# Shaping a nanobody against a response regulator receiver domain

A phenylalanine sits on a helix of our target, its aromatic ring among leucines, a serine, an aspartate and arginines. The target is a response regulator receiver domain-containing protein from Pseudoxanthomonas indica, and the binder is a 118-residue nanobody.

Target sequence: MMMTKHEPATQARLLLVEDDAALAEVTTDLLRSFGHAVVHANSVRKALELARSREFDLAVLDVNVDNHLVFPVARKLGIAGVPFMFMSGTPGTAVPSEFRGRPFLFKPYRPRDMLRTLSTLTLKAG

Starting nanobody: EVQLVESGGGLVQPGGSLRLSCAASGYTISDFLMGWYRQAPGKGREFVAAILEDDITNYADSVKGRFTISRDNSKNTVYLQMNSLRAEDTAVYYCAAYDFSDVYKSYWGQGTQVTVSS

A model of the two together, with the target as the first chain:
């Protein structure tokens, strides 16, 4: 029988990049309620600063943040090996080819779809 | 308008039990994230438990194994069964509901006091 690991509960550190304050609030509360330590950035500039100065286990990135595209943040996270997914309210936004295959969730999203998509990012070794 | 009303708080000795209820009115809670949060004097609000569907739940580490969140959609009510209470569980307990439809909105109750003291 495989032994169960006995580890203290460790909250995954999650970067949320979203400029809509109401959506950011409910999304943060959802993610915190399900085990994430959420750090929120409401602009690409702040998100870049956070990505440079802190380590994250994963990220949720709104494609259009305060009239800027999030792709510089996504690129920095990708170089750091941080898994991430996108959120988008606008169908048809061109995504650079380097990010094709990253999970996408269209807004408005169902909480179960957010949790399910995030679970695909937190793969165990094996 | 959505209202959340907590009840069931009170004074209890260490090791005791309480069951909190959160009755929702003005809206159906069937597809919402519902949760319990608590705030001790001089501290920030902290997460206690969440329920999205009967089998989609989570708990703060400090309460796992002692607290159980549940809901009864026919009564539009969420419960928090609190067992093996400790002094550090003393706080005002708040019920929250989160609407993820086209209008992102959170709703909070007024809170119910739980005091664990010998």
């Amino acid at each position: 029988m495989m032994m169960t690991k006995h580890e203290p509960a460790t909250q995954a550190r999650l970067l949320l990049v979203e400029d809509d304050a109401a959506l950011a609030e409910v999304t943060t509360d959802l993610l915190r309620s399900f085990g994430h330590a959420v750090v929120h950035a409401n602009s690409v500039r702040k998100a870049l600063e956070l990505a440079r100065s802190r380590e994250f286990d994963l990220a949720v990135l709104d494609v259009n943040v305060d009239n800027h595209l999030v792709f510089p943040v996504a690129r920095k996270l990708g170089i750091a090996g941080v898994p991430f997914m996108f959120m988008s309210g606008t169908p048809g936004t061109a995504v650079p080819s380097e990010f094709r295959g990253r999970p996408f969730l269209f807004k408005p999203y169902r909480p179960r779809d957010m949790l399910r998509t995030l679970s695909t990012l937190t793969l165990k070794a094996g | 308008e959505v209202q959340l009303v907590e009840s069931g708080g009170g004074l209890v000795q260490p090791g005791g039990s309480l069951r909190l209820s959160c009755a929702a009115s003005g809206y159906t809670i069937s597809d919402f994230l519902m949760g319990w949060y608590r705030q001790a004097p001089g501290k920030g609000r902290e997460f206690v438990a969440a329920i999205l569907e009967d089998d989609i739940t989570n708990y703060a580490d400090s309460v796992k194994g002692r607290f159980t969140i549940s809901r009864d959609n026919s009564k539009n009510t969420v419960y928090l069964q609190m067992n093996s209470l400790r002094a550090e569980d003393t706080a005002v307990y708040y019920c929250a509901a989160y609407d993820f439809s086209d209008v992102y909105k959170s709703y909070w109750g007024q809170g119910t006091q739980v005091t664990v003291s010998s």

All structures and binding outcomes here come from computer modelling rather than measurement. Numbering runs sequentially along each chain, without an antibody scheme.

That phenylalanine is the target's Phe34, initially surrounded by the binder's Leu33 in CDR1 and Ala50, Leu52, Ile56 and Asn58 in CDR2. Every change is made to the binder, starting from the baseline, our best design so far.

## 1. Asn58 to Leu

Q: Is the binder predicted to attach better after changing Asn58 to Leu?

A: No, less well, so the baseline stays. Asn58 hydrogen-bonds to the backbone of the target's Ser33 and rests against Phe34. Leucine's side chain cannot form that bond, which may be why the model finds no reliable placement.

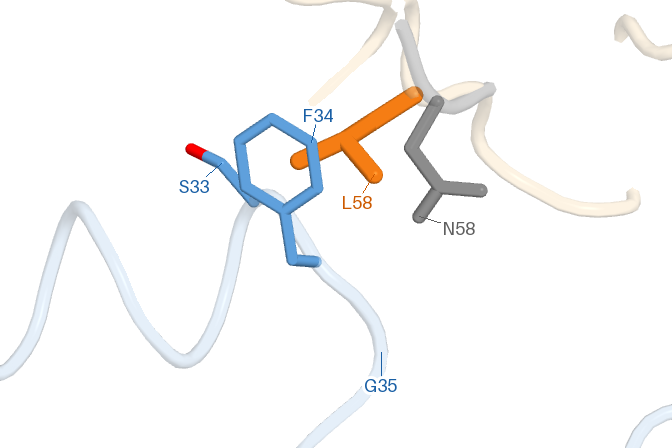
Asn58 (gray) to Leu (orange), overlaid on the earlier pose, with target Ser33, Phe34 and Gly35 in blue. In every panel, a dashed line is a polar contact in that particular model; the discussion ignores those that don't recur across predictions.

## 2. Glu53 to Asp

Q: True or false: changing Glu53 to Asp in CDR2 hardly alters predicted binding?

A: False; it improves, and this becomes the baseline. Glu53 forms a salt bridge with the target's Arg112, whereas Asp53 bridges both Arg110 and Arg112. The shorter side chain seems to position its charge better. Elsewhere, binder Phe32 gains contact with target Pro111, while binder Leu33 leaves Phe34.

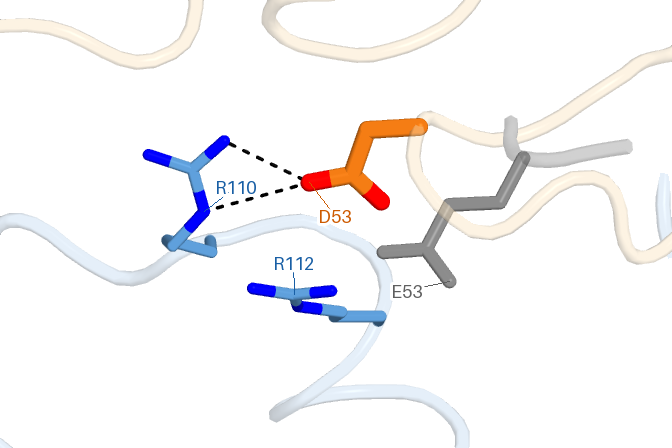
Glu53 to Asp in the new pose, beside target Arg110 and Arg112.

## 3. Changes at 32, 58, 100 and 104

Q: Is modelled complex formation favoured or disfavoured by Phe32 to Tyr, Asn58 to Asp, Phe100 to Tyr and Tyr104 to Arg?

A: Strongly disfavoured. In the baseline's CDR3, Phe100 lies against target Val26, Leu30, Tyr109 and Pro111, and Tyr104 against Ala22, Leu23, Val26 and Pro108. The changes bring polarity to largely nonpolar contacts across all three loops, but no dependable pose emerges, and we cannot blame any one.

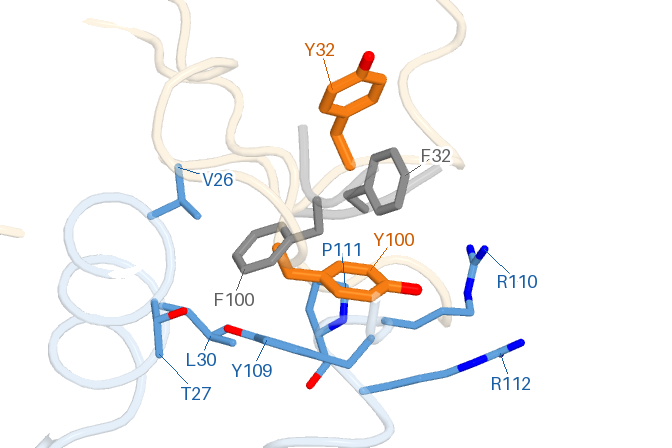
Phe100 to Tyr and Phe32 to Tyr on the earlier pose, near target Val26, Leu30 and Pro111.

## 4. Changes at 32, 56, 101 and 104

Q: Should we expect better attachment after Phe32 to Tyr, Ile56 to Gln, Ser101 to Gly and Tyr104 to Asn?

A: No, the prediction is far worse. In the baseline, Ile56 and Ser101 only graze target Phe34 and Pro108 respectively, while Phe32 and Tyr104 make fuller contacts. Lost packing or a floppier CDR3 might matter, but the new complex is too uncertain to tell.

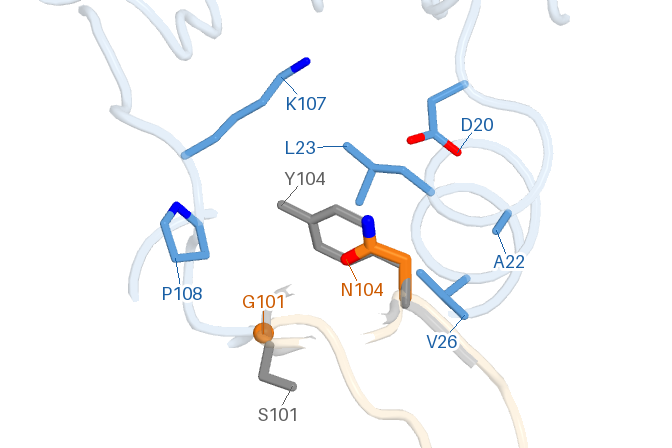
Tyr104 to Asn and Ser101 to Gly, near target Ala22, Leu23, Val26 and Pro108.

## 5. Changes at 32, 101, 102 and 104

Q: True or false: Phe32 to Met, Ser101 to Ala, Asp102 to Leu and Tyr104 to Ser leave computed binding much the same?

A: False; it deteriorates sharply. Ser101 and Asp102 merely brush target Pro108, but the other changes remove rings from target Pro111 and the patch around Val26. Uncompensated loss of packing is plausible, though there is no trustworthy pose to check.

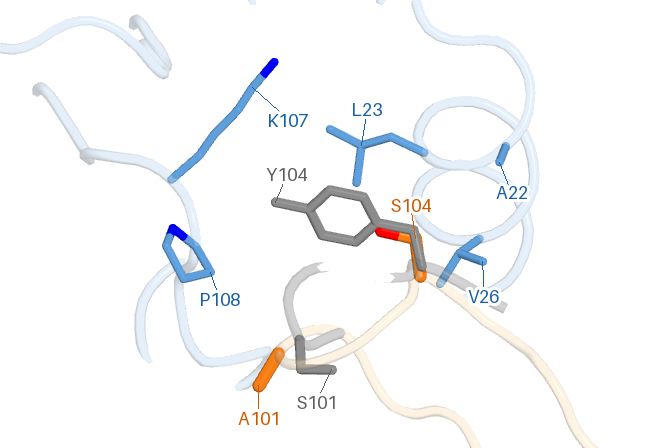
Tyr104 to Ser and Ser101 to Ala, near target Leu23, Val26 and Pro108.

## 6. Tyr98 to Lys

Q: Does Tyr98 to Lys in CDR3 favour or disfavour the predicted complex?

A: It favours it, and Lys98 joins Asp53 in the baseline. Tyr98 touches target Val26 and hydrogen-bonds to Asp29; lysine gives Asp29 a salt bridge instead. Charge pairing probably helps, although other contacts also rearrange: binder Leu33 and Ile56 settle against Phe34, and framework Tyr37 loses its hydrogen bond to target Ser33.

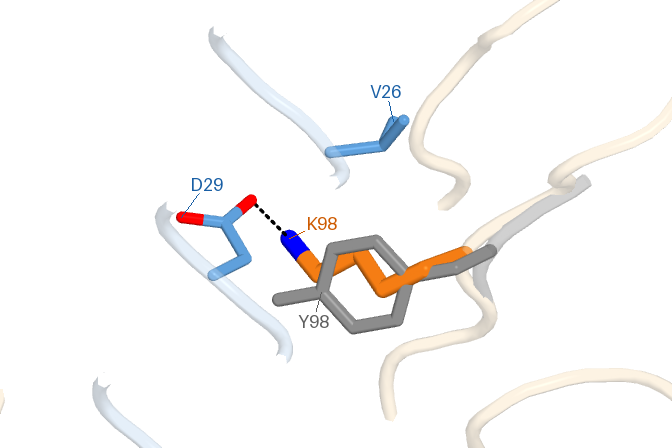
Tyr98 to Lys, with target Val26 and Asp29.

## 7. Phe100 to Trp

Q: Does the modelled binder attach better after Phe100 to Trp?

A: No, much less well. Tryptophan keeps phenylalanine's partners and adds target Thr27, but binder Leu52 loses Phe34. With these neighbours and in this pose, the larger ring may disturb the fit elsewhere.

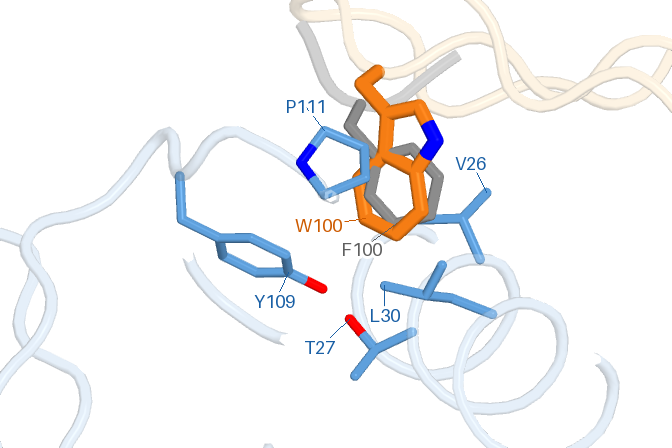
Phe100 to Trp, among target Val26, Thr27, Leu30, Tyr109 and Pro111.

## 8. Changes at 59, 100, 103 and 104

Q: True or false: Tyr59 to His, Phe100 to Trp, Val103 to Ile and Tyr104 to Arg make little difference to predicted binding?

A: False; it improves, and all four enter the baseline. The pose shifts, putting Trp100 against target Pro111, Arg112 and Leu115. Ile103 covers Val26, Leu30 and Pro111, whereas valine has no lasting contact. Arg104 keeps only Val26, and position 59 stays uninvolved.

Why does tryptophan fare differently now? Perhaps Ile103 fills the patch the ring vacates, but the gain belongs to the combination.

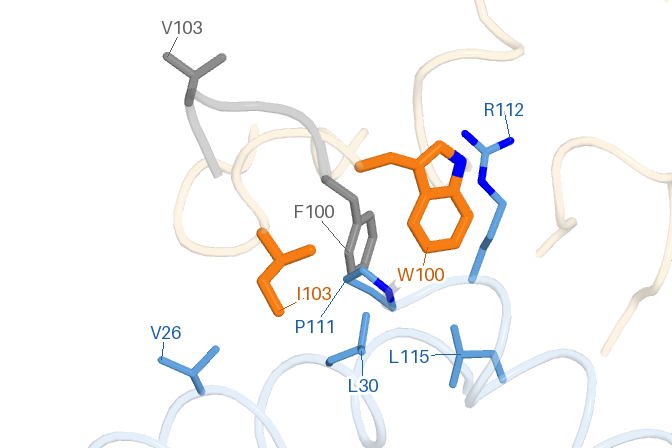
Phe100 to Trp and Val103 to Ile in the new pose, with target Val26, Leu30, Pro111, Arg112 and Leu115.

## 9. Ser106 to Gln

Q: Is computed complex formation favoured or disfavoured by Ser106 to Gln in CDR3?

A: Heavily disfavoured. Neither residue touches the target consistently, so direct contacts offer no explanation. The pose moves, separating Ile103 from target Pro111 and Arg104 from Val26, which suggests an indirect effect on the loop.

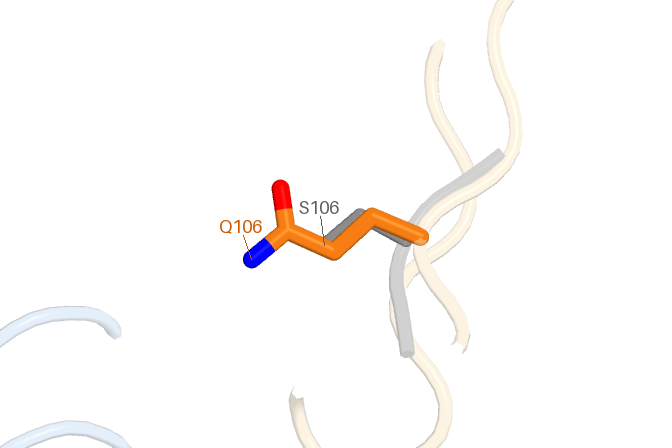
Ser106 to Gln in the new pose, with no target residue near enough to draw.

## 10. Changes at 52, 53, 56 and 100

Q: Is better attachment predicted after Leu52 to Asn, Asp53 to Glu, Ile56 to Val and Trp100 to Ile?

A: No, far poorer. Leu52 nestles against target Phe34, Leu115 and Arg116, while Asn52 only skims the surface. Glu53 keeps the bridge to Arg112 but loses the one to Arg116, and Ile100 retains only Pro111. Val56 gains Phe34, yet the binder shifts and Lys98 loses its salt bridge. Several losses probably add up.

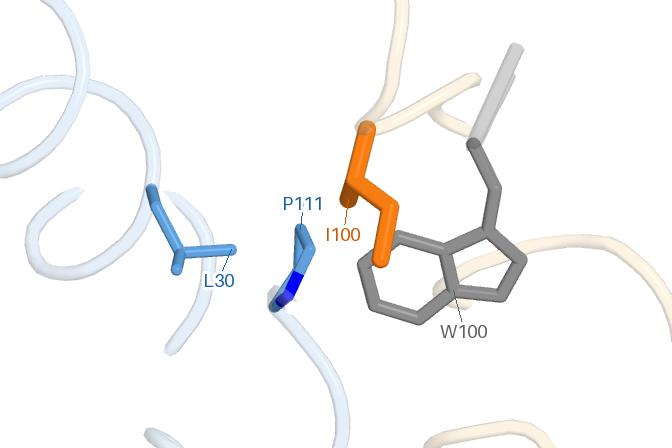
Trp100 to Ile in the new pose, with target Leu30 and Pro111.

## 11. Changes at 52, 56, 57 and 104

Q: True or false: modelled binding scarcely responds to Leu52 to Phe, Ile56 to Phe, Thr57 to Glu and Arg104 to Asn?

A: False; it falls steeply. In the baseline, the three CDR2 residues lie along target Phe34, Leu115 and Arg116, and Arg104 meets Val26. Two new rings could crowd CDR2, but without a credible pose that remains a guess.

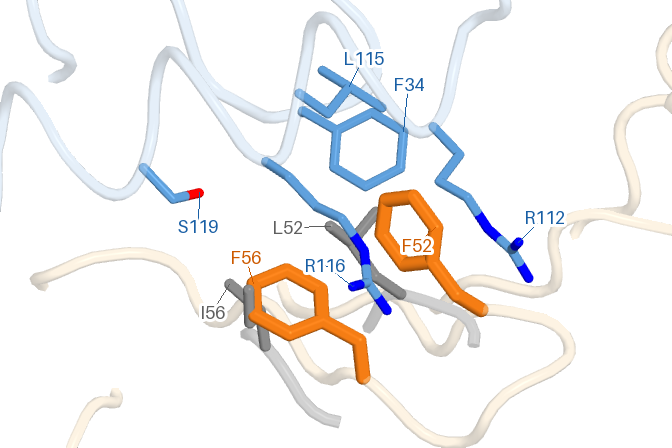
Leu52 to Phe and Ile56 to Phe, near target Phe34, Leu115 and Arg116.

## 12. Ile103 to Thr

Q: Is Ile103 to Thr expected to favour or disfavour the complex?

A: To disfavour it greatly, leaving no convincing pose. Isoleucine covers the target's nonpolar Val26, Leu30 and Pro111. Threonine is smaller and carries a hydroxyl, so this single change suggests that the patch needs hydrophobic bulk.

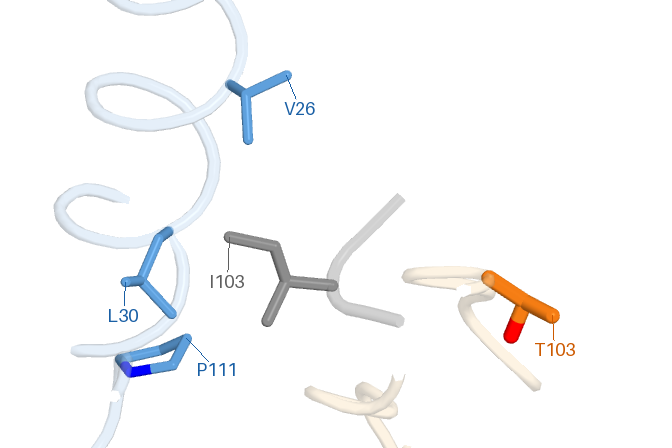
Ile103 to Thr on the earlier pose, with target Val26, Leu30 and Pro111.

## 13. Ala50 to Phe

Q: Does predicted attachment improve after Ala50 to Phe?

A: No, it becomes much worse. Alanine's methyl group already reaches the target's Phe34, so a whole ring probably has no room. The model cannot place this binder with confidence.

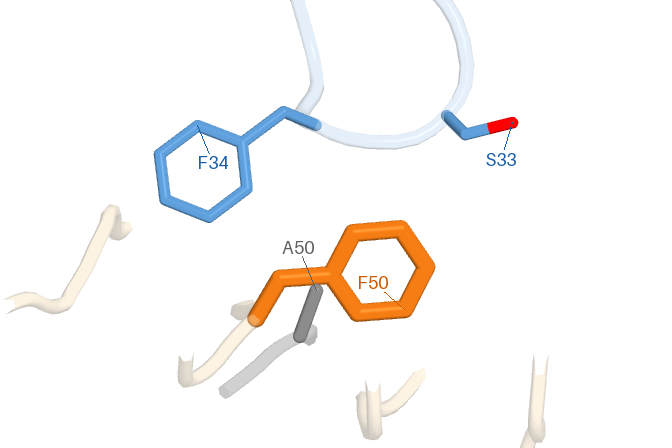
Ala50 to Phe, beside target Ser33 and Phe34.

## 14. Changes at 33, 54, 56 and 57

Q: True or false: Leu33 to Pro, Asp54 to Glu, Ile56 to Val and Thr57 to Tyr barely affect computed binding?

A: False; it deteriorates. Asp54 bridges to target Arg116, but Glu54 finds no steady partner. In the shifted pose, Pro33 trades target Ser33 for Leu115, Val56 moves from Arg116 to Phe34, and position 57 still only grazes Phe34. Binder Asp31 gains a bridge to Arg112, while framework Tyr37 and Phe47 lose contacts. The losses appear to outweigh the gains.

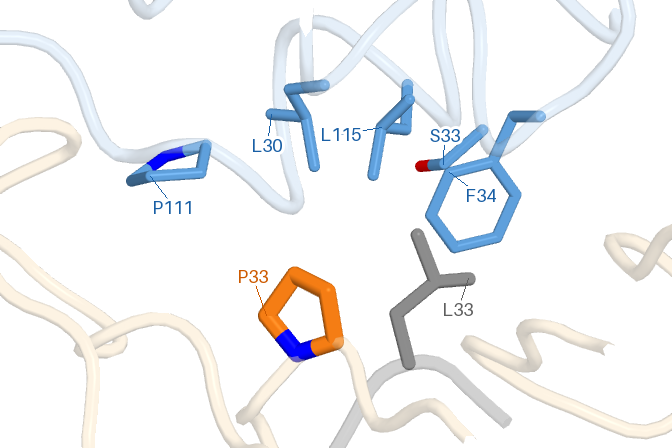
Leu33 to Pro, near target Ser33, Phe34 and Leu115.

## 15. Asn58 to Tyr

Q: Is the modelled complex favoured or disfavoured by Asn58 to Tyr?

A: Strongly disfavoured, with no reliable pose. The baseline's Asn58 now hydrogen-bonds to the backbone of target Phe34. Since leucine also fares poorly here, a compact amide seems to suit this spot.

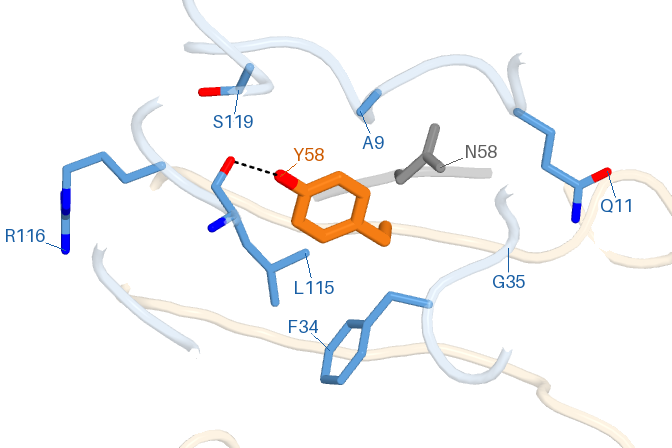
Asn58 to Tyr, near target Gln11, Phe34 and Gly35.

## What does this target want?

The best overall is design 8, predicted to bind far better than the start, with a confidently modelled interface. It carries Glu53 to Asp, Tyr59 to His, Tyr98 to Lys, Phe100 to Trp, Val103 to Ile and Tyr104 to Arg.

Final sequence: EVQLVESGGGLVQPGGSLRLSCAASGYTISDFLMGWYRQAPGKGREFVAAILDDDITNHADSVKGRFTISRDNSKNTVYLQMNSLRAEDTAVYYCAAKDWSDIRKSYWGQGTQVTVSS

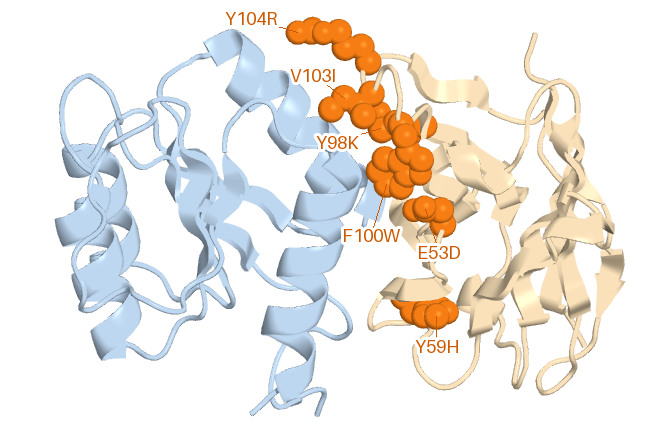
The final complex, with the target pale blue, the binder pale orange and the changed side chains as orange spheres.

The predictions favour enclosing target Phe34 with the binder's nonpolar Leu33, Phe47, Leu52 and small Ala50, while Tyr37 and Asn58 hydrogen-bond to the target backbone there. They favour complementary charges: binder Asp53 and Asp54 facing the target's Arg112 and Arg116 pair, and Lys98 facing Asp29. In CDR3, they favour hydrophobic Ile103 over target Val26 and Leu30, together with Trp100 against Pro111 and Leu115.

They discourage a large ring at binder position 50, leucine or tyrosine at 58, threonine at 103, glutamine at 106, and tryptophan at 100 without its accompanying changes.